The starting design is a 66-residue minibinder with three helices, set against a cupin domain-containing protein from Actinomycetes.

Target sequence: MKYYPYGTTPSETPEWFIKALSGTMMDATKIPLWHLDSSVEDFSVPAAFFLEMPPNYTLFKHGHPCQRFEIVIKGSLDLGDGRIAKAGDTFTADPYTLYGPHTAGPEGCTTIEVFSALEGMFRLLYEDENGEMQEADARKNEVPPTYVPLPGDAEVTGGS

Starting binder: GPITFPEQAKRVLRAAGVDPSFLDGAKTPRELLARLDKHLADGNVPDPELRRRIRRKVKNLLFSFF

Computed backbone of the complex, before any changes:
């Protein structure tokens, strides 16, 4: 059994994972991440991560090609459908289901997210300007083309 | 369809009125971010609030997958 105090992450990152992400946009991130089966050394492994959202931060409507579970551990998250999740509340998303936008409350929001497969974490599903589902893969350095949220350019792209 | 992280970082810079040509030829996202940090630290964007917004928006592209 390994123990992680609140706000801490595994200090050891699997070598296969370091190699697989080297040179990608994901090797530049320091997001806390757990591999939920040390015997699986590929992107099929279940994974969890610790996400801290600043006050009023909005994650746009998106989805993943795997099952996702999330728990709010601090603050609150406006789910975009009239519900506000608070500490202790949980929710799920099925593969290929778009959810959000999700907006962190005035004190921010801290969550733990669990992905049924690490590959699905790096593959982002989003709606393009025509309402068609598209996919961006972080391992290929891909991002959505419409994601340019500069508040000074202020249009109606959602709260942040 | 999707675009590359370098291209989206350049779009963030253009939207802020900053010429993104200093990012040309960066071979990896790590190198791109290093060039961005140096460009901002060198005072090429004198408004400190705009510097913070640019850096925040480019870094936030990495968190859009969560």
């Amino acid at each position: 059994m390994k123990y992680y105090p609140y706000g801490t992450t595994p200090s050891e990152t699997p070598e296969w994972f370091i190699k697989a992400l080297s040179g990608t946009m994901m090797d530049a991130t320091k997001i806390p991440l757990w591999h939920l089966d040390s015997s699986v050394e590929d992107f099929s492994v279940p994974a969890a991560f610790f996400l801290e959202m600043p006050p009023n931060y909005t994650l746009f409507k998106h989805g993943h090609p795997c099952q996702r579970f999330e728990i709010v551990i601090k603050g609150s998250l406006d789910l975009g459908d009239g519900r506000i999740a608070k500490a202790g509340d949980t929710f799920t998303a099925d593969p290929y289901t778009l959810y959000g936008p999700h907006t962190a409350g005035p004190e921010g929001c801290t969550t733990i997210e669990v992905f049924s497969a690490l590959e699905g974490m790096f593959r982002l599903l989003y709606e393009d300007e025509n309402g068609e589902m598209q996919e961006a893969d972080a391992r290929k350095n891909e991002v959505p083309p419409t994601y340019v949220p500069l508040p000074g350019d202020a249009e109606v792209t959602g709260g942040s | 369809g999707p675009i590359t992280f370098p291209e989206q970082a350049k779009r963030v810079l253009r939207a802020a009125g900053v010429d993104p040509s200093f990012l040309d030829g960066a071979k990896t996202p790590r190198e791109l971010l290093a060039r961005l940090d140096k460009h901002l630290a060198d005072g090429n964007v004198p408004d400190p609030e705009l510097r913070r917004r640019i850096r925040r928006k480019v870094k936030n592209l990495l968190f859009s997958f969560f």

The binder's N-terminal loop and first helix lie along target residues 141 to 145, making backbone hydrogen bonds with N141 and V143. Its second helix sits near target M25 and D27, and its C-terminal end rests against a largely hydrophobic surface that includes target F49, F60, M121 and F122.

Every structure and binding outcome here is computed, with nothing measured. Each round makes substitutions in the baseline, the best binder so far.

## Round 1: Q8L/K59R

In the binder's first helix, Q8 packs against target V143 and hydrogen bonds to the backbone of P144 and P145. Binder K59, in the third helix, has no steady partner. Is Q8L/K59R a predicted upgrade or downgrade?

A downgrade. L8 touches target V143 and Y147, while R59 finds nothing. Leucine's side chain cannot hydrogen bond, which probably contributes to the loss.

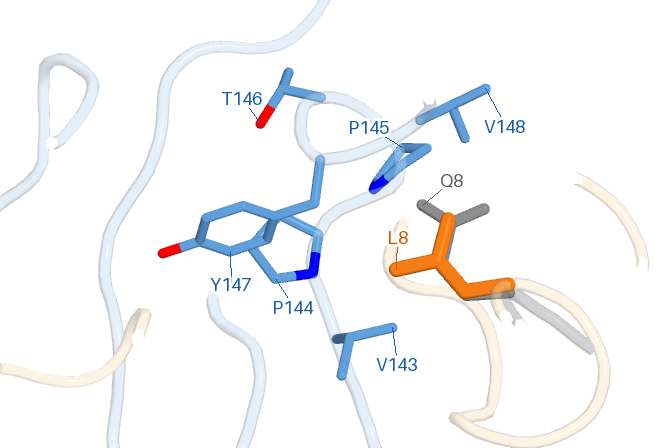
Q8L beside target residues V143 to V148, with the old side chain in gray, the new one in orange and the target in blue. In every panel, a dashed line is a polar contact in that particular model; the text counts only contacts that most of the models share.

## Round 2: A16P/L62F

Binder A16, in the first helix, makes no steady contact, and L62, in the third, leans on target M25. Does A16P/L62F lose predicted affinity?

Yes, a great deal, and the binder can no longer be placed with confidence. Proline may disrupt the helix, or phenylalanine may fit poorly, but there are no reliable contacts to judge by.

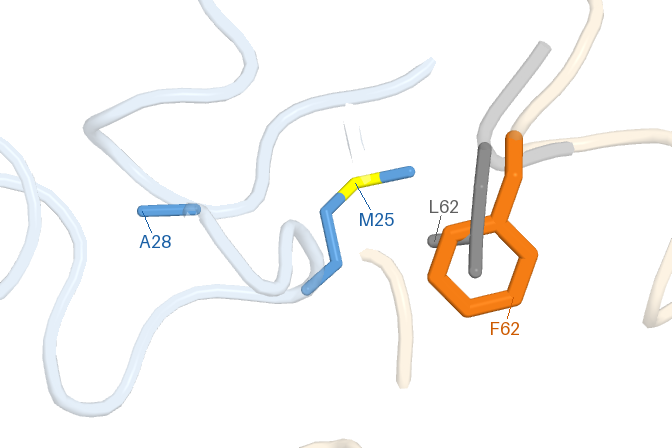
L62F near target M25 and A28.

## Round 3: P2W/P29Q

Binder P2, in the opening loop, rests on target A136 and E142. Binder P29, in the second helix, meets target T24, M25 and N141. Is P2W/P29Q expected to increase affinity?

No, a large decrease is expected, with no trustworthy pose. Prolines offer compact packing surfaces and restrain the backbone, so either replacement could be responsible.

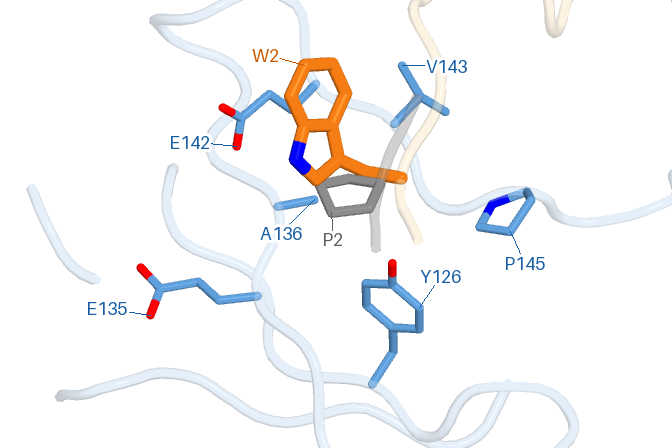
P2W among target Y126, A136, E142 and V143.

## Round 4: L33I/R53E

Binder L33, in the second helix, grazes target A28, and R53, in the third, brushes target L150 and G152. Is L33I/R53E predicted to show weaker binding than the baseline?

No, comparable binding is predicted, and the baseline stays. Neither new residue has a steady partner. Even a charge reversal seems tolerable where contact is this marginal.

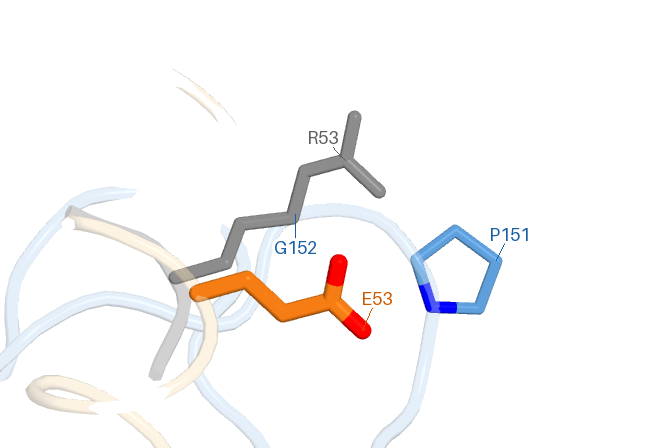
R53E near target P151 and G152.

## Round 5: L61Q/F66L

In the third helix, binder L61 packs against target Y147, while the terminal F66 meets target F49 and M121. Would you keep L61Q/F66L or drop it?

Drop it, as predicted binding suffers. Q61 loses Y147, L66 retains only F49, and binder Q8 loses its hydrogen bonds to the target backbone. Thinner hydrophobic packing is a plausible cause, though the two substitutions cannot be separated.

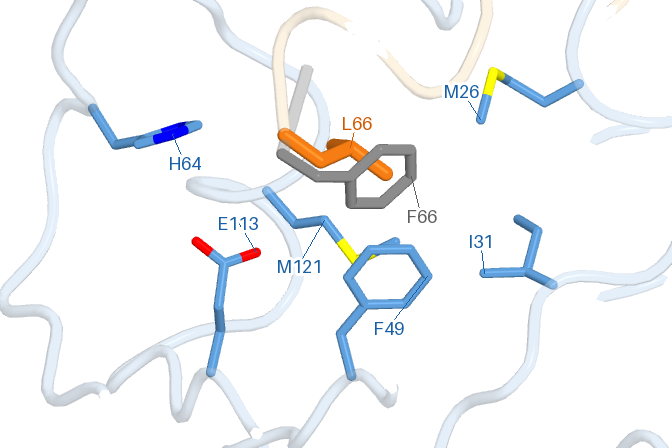
F66L with target M26, I31, F49 and M121.

## Round 6: I3V/L62I

Binder I3 pairs its backbone with target V143 and touches P145, while binder L62 contacts target M25. Is I3V/L62I an upgrade or a downgrade in the model?

An upgrade, and both substitutions enter the baseline. V3 keeps the same contacts, while I62 reaches target M26 and T29 as well as M25. Isoleucine branches closer to the backbone than leucine and may fit this patch better, although V3 could share the credit.

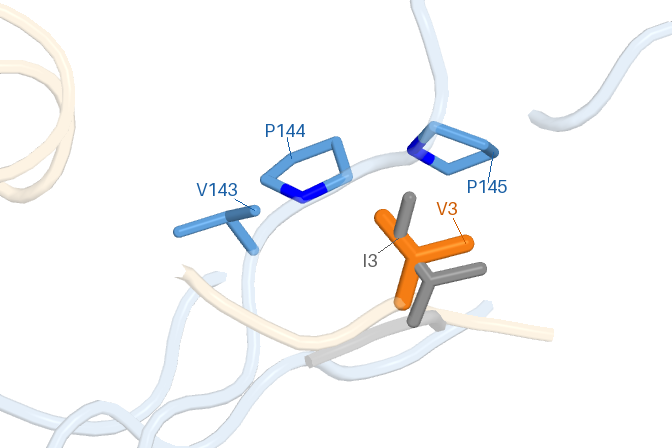
I3V against target V143, P144 and P145.

## Round 7: K59Y/S64M

Binder K59 only skims target T29, and S64, late in the third helix, touches target F60. Does K59Y/S64M lose affinity in the prediction?

No, it gains predicted affinity, and both are carried forward. Binder Y59 settles on T29, and M64 spans target F60, L124 and P144. Binder N60 also gains a hydrogen bond to target Y57. A long, flexible, nonpolar side chain plausibly fills space that serine left open, though the gain belongs to the pair.

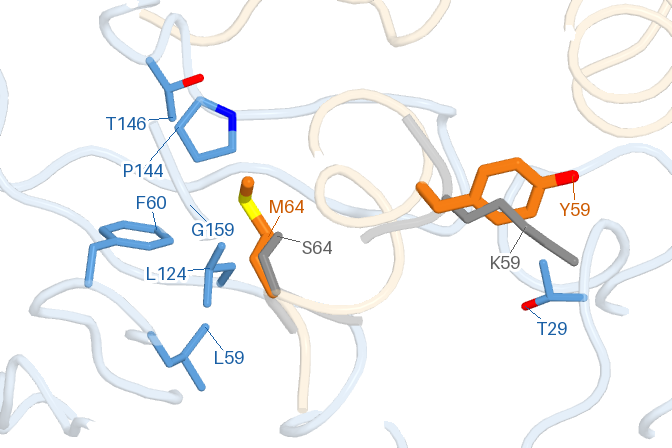
S64M and K59Y with target T29, F60, L124 and P144.

## Round 8: F5Y/Q8R

In the first helix, binder F5 packs against target M25, N141 and V143. Binder Q8 now touches target V143 and P145 and hydrogen bonds to T146. Is F5Y/Q8R expected to raise affinity?

No, a steep fall is expected. Y5 loses V143, while R8 spreads across to target Y147 and bonds to the backbone of P144 and P145. Farther off, binder M64 loses target L124, and binder N60 loses its bond to target Y57. The larger side chains may shift the whole binder, but the local contacts hardly explain so large a drop.

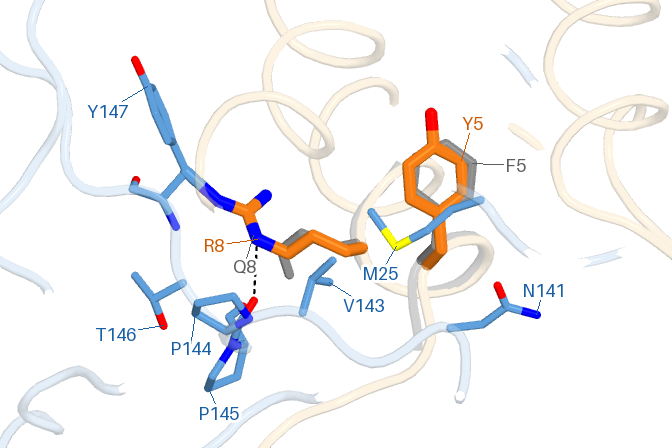
Q8R and F5Y alongside target M25, N141 and V143 to Y147.

## Round 9: G25D/F66I

Binder G25 sits in a loop with no steady target contact, and F66 now touches target M26, I31, F49 and M121. Is G25D/F66I predicted to bind less well than the baseline?

No, better binding is predicted, and this becomes the baseline. I66 keeps only F49 and M121, and D25 has no steady partner, so the contacts do not explain the gain. Aspartate might steady the binder's own loop.

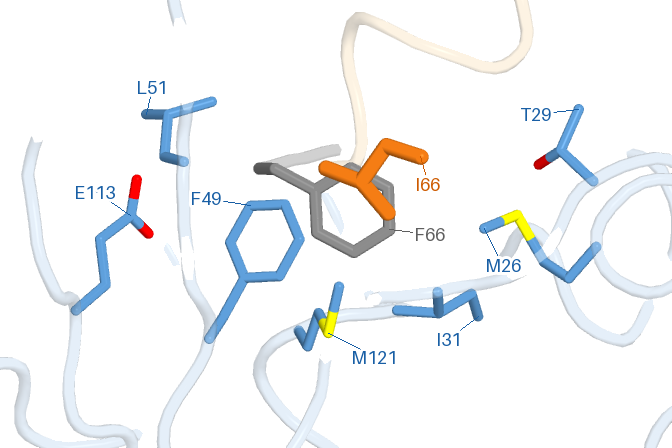
F66I near target M26, I31, F49 and M121.

## Round 10: P6F/A15K

Binder P6 and A15 lie in the first helix, neither in steady contact with the target. Is P6F/A15K one to keep or drop?

It could go either way, since predicted binding barely shifts, and the baseline stands. F6 just grazes target N141 and K15 grazes target Y147, presumably too lightly to matter.

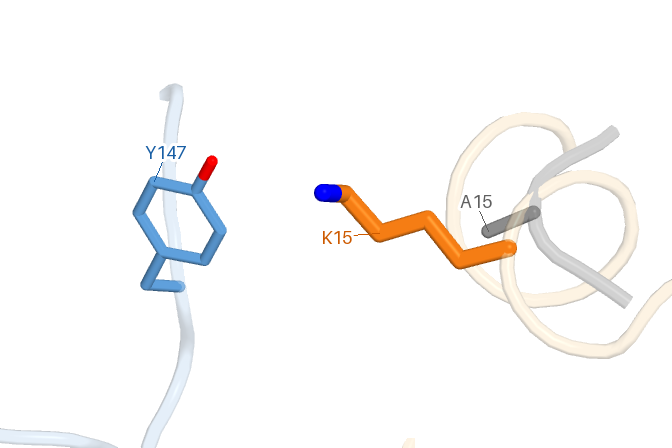
A15K near target Y147.

## Round 11: V58S/F65W

In the third helix, binder V58 brushes target Y147, while F65 nestles among target M25, M26, F122, L124, A136 and A138. Is V58S/F65W a predicted upgrade or downgrade?

A large downgrade. S58 has no steady contact. W65 gains target F60 and a backbone hydrogen bond to H62, but gives up M25, F122 and A136. Tryptophan's double ring may be too big to sit where phenylalanine does, and serine could also weaken the helix.

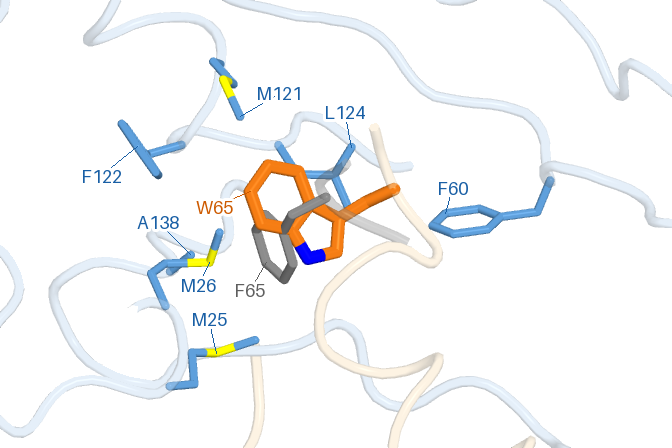
F65W among target M25, M26, F60, F122, L124 and A138.

## Round 12: P6F/I66F

Binder P6 lacks a steady partner, and I66 rests on target F49 and M121. Does P6F/I66F lose predicted affinity?

No, predicted affinity is about preserved, and the baseline is unchanged. F6 again skims target N141, and F66 adds target I31. Since P6F also appears in the neutral round 10, isoleucine and phenylalanine seem similarly suitable at 66. That hints that G25D mattered in round 9.

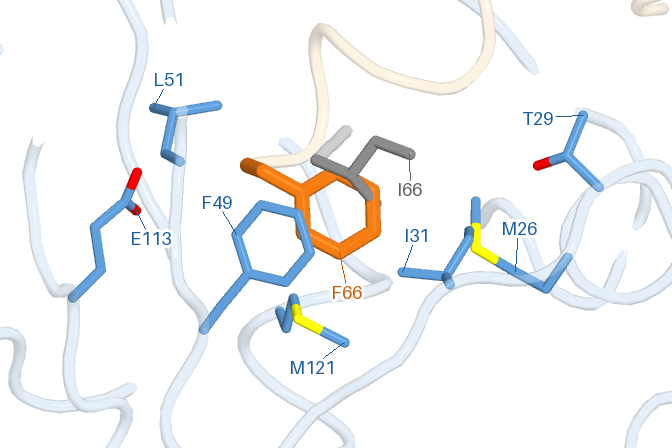
I66F near target I31, F49 and M121.

## Round 13: P2L/F65W

Binder P2 lies on target A136 and E142, and F65 occupies the hollow lined by target M25, M26, F122, L124, A136 and A138. Is P2L/F65W expected to increase affinity?

No, a large decrease is expected. L2 adds target Y126, but W65 keeps only L124 of the old partners and moves toward target F60 and P144. Binder F5 also loses packing on target N141 and V143. Both F65W variants fall sharply, which points to a poor fit for tryptophan, though it is never tried alone.

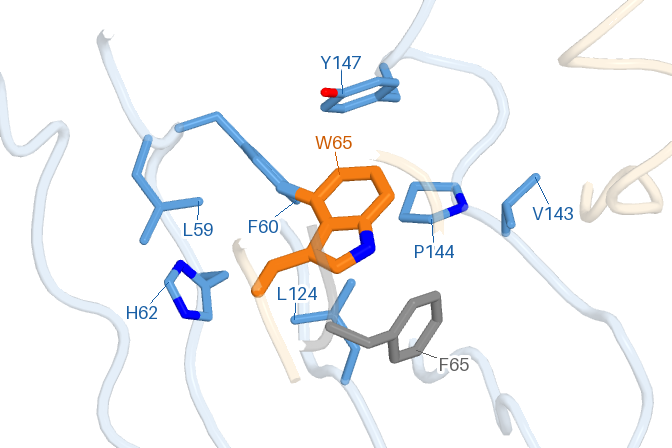
F65W beside target F60, H62, L124 and P144.

## Round 14: Q8L/I62F

Binder Q8 touches target V143 and P145 and bonds to the P145 backbone, while binder I62 covers target M25 and M26. Is weaker binding predicted for Q8L/I62F than for the baseline?

Yes, predicted binding is much weaker. L8 keeps only V143, and binder F5 loses packing on target N141 and V143. F62 adds target A28, but its ring may crowd the site. Each of these residues has appeared in an earlier losing pair, so both are suspect.

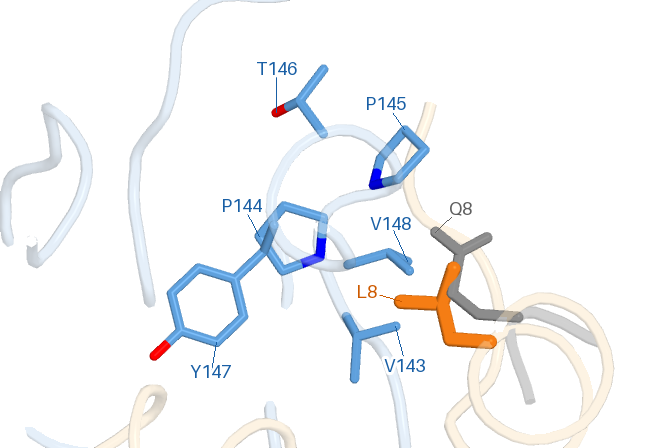
Q8L along target V143 to V148.

## Round 15: R56M/K57Y

In the third helix, binder R56 and K57 both make backbone hydrogen bonds with target Y147. R56 also packs against target L150, and K57 against Y147 itself. Would you keep R56M/K57Y or drop it?

Drop it, because modelled binding weakens. M56 has no steady contact, and the new tyrosine lies on target P149 and L150. That packing apparently fails to make up for the lost hold on Y147.

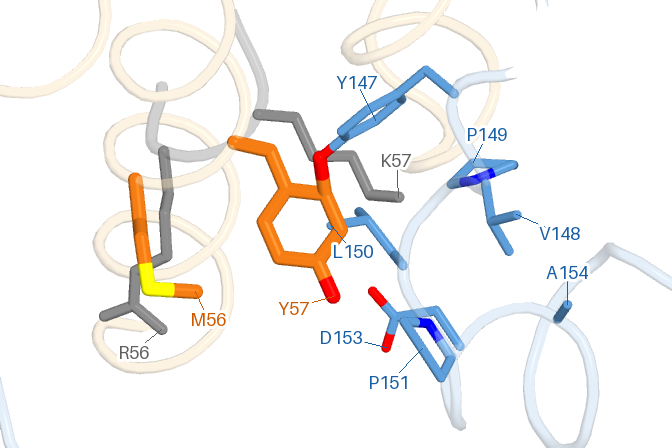
K57Y and R56M near target Y147, P149 and L150.

## Round 16: R53Q/I62L

In this baseline, binder R53 forms a salt bridge with target D153 and bonds to the G152 backbone. Binder I62 packs against target M25 and M26. Is R53Q/I62L a predicted upgrade or downgrade?

A downgrade. Q53 merely touches target P151, and L62 loses M26. The result fits a preference for isoleucine at 62. The lost salt bridge may also count, though R53 appeared dispensable in round 4, when it made no such bond.

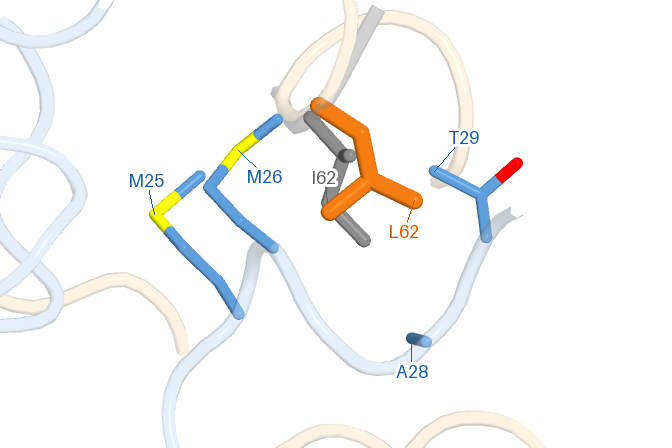
I62L beside target M25, M26, A28 and T29.

## The resulting binder

The best design is the one from round 9, carrying I3V/G25D/K59Y/L62I/S64M/F66I. It is predicted to bind far better than the start, with a confidently modelled interface.

Final binder: GPVTFPEQAKRVLRAAGVDPSFLDDAKTPRELLARLDKHLADGNVPDPELRRRIRRKVYNLIFMFI

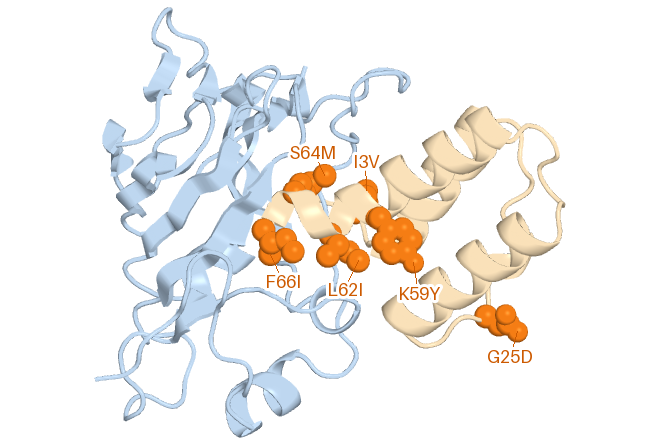
The whole final complex, with the target in pale blue, the binder in pale orange and the side chains that differ from the start as orange spheres.

## What this target wants

The predictions favor a well-fitted hydrophobic C-terminus on the binder. That means leucine at 61 against target Y147, isoleucine at 62 on target M25 and M26, and methionine at 64 across target F60, L124 and P144. Phenylalanine at 65 fills the hollow around target F122, and either isoleucine or phenylalanine at 66 covers target F49 and M121.

At the other end, they favor P2, V3 and F5 lying along target residues 141 to 145, with the backbone hydrogen bonds intact and glutamine at 8 bonding to the target backbone. Binder P29 and R30 hold the stretch from target T24 to D27. In the third helix, binder R53 pairs with target D153, R56 and K57 hold target Y147, and N60 bonds to target Y57. Binder positions 6 and 15 look tolerant.

Because substitutions came in pairs, individual blame remains an inference. The clearest things to avoid are tryptophan at 65, phenylalanine at 62 and replacing Q8 with leucine or arginine. Removing the prolines at 2 and 29, or putting one at 16 in the first helix, also accompanies large predicted losses.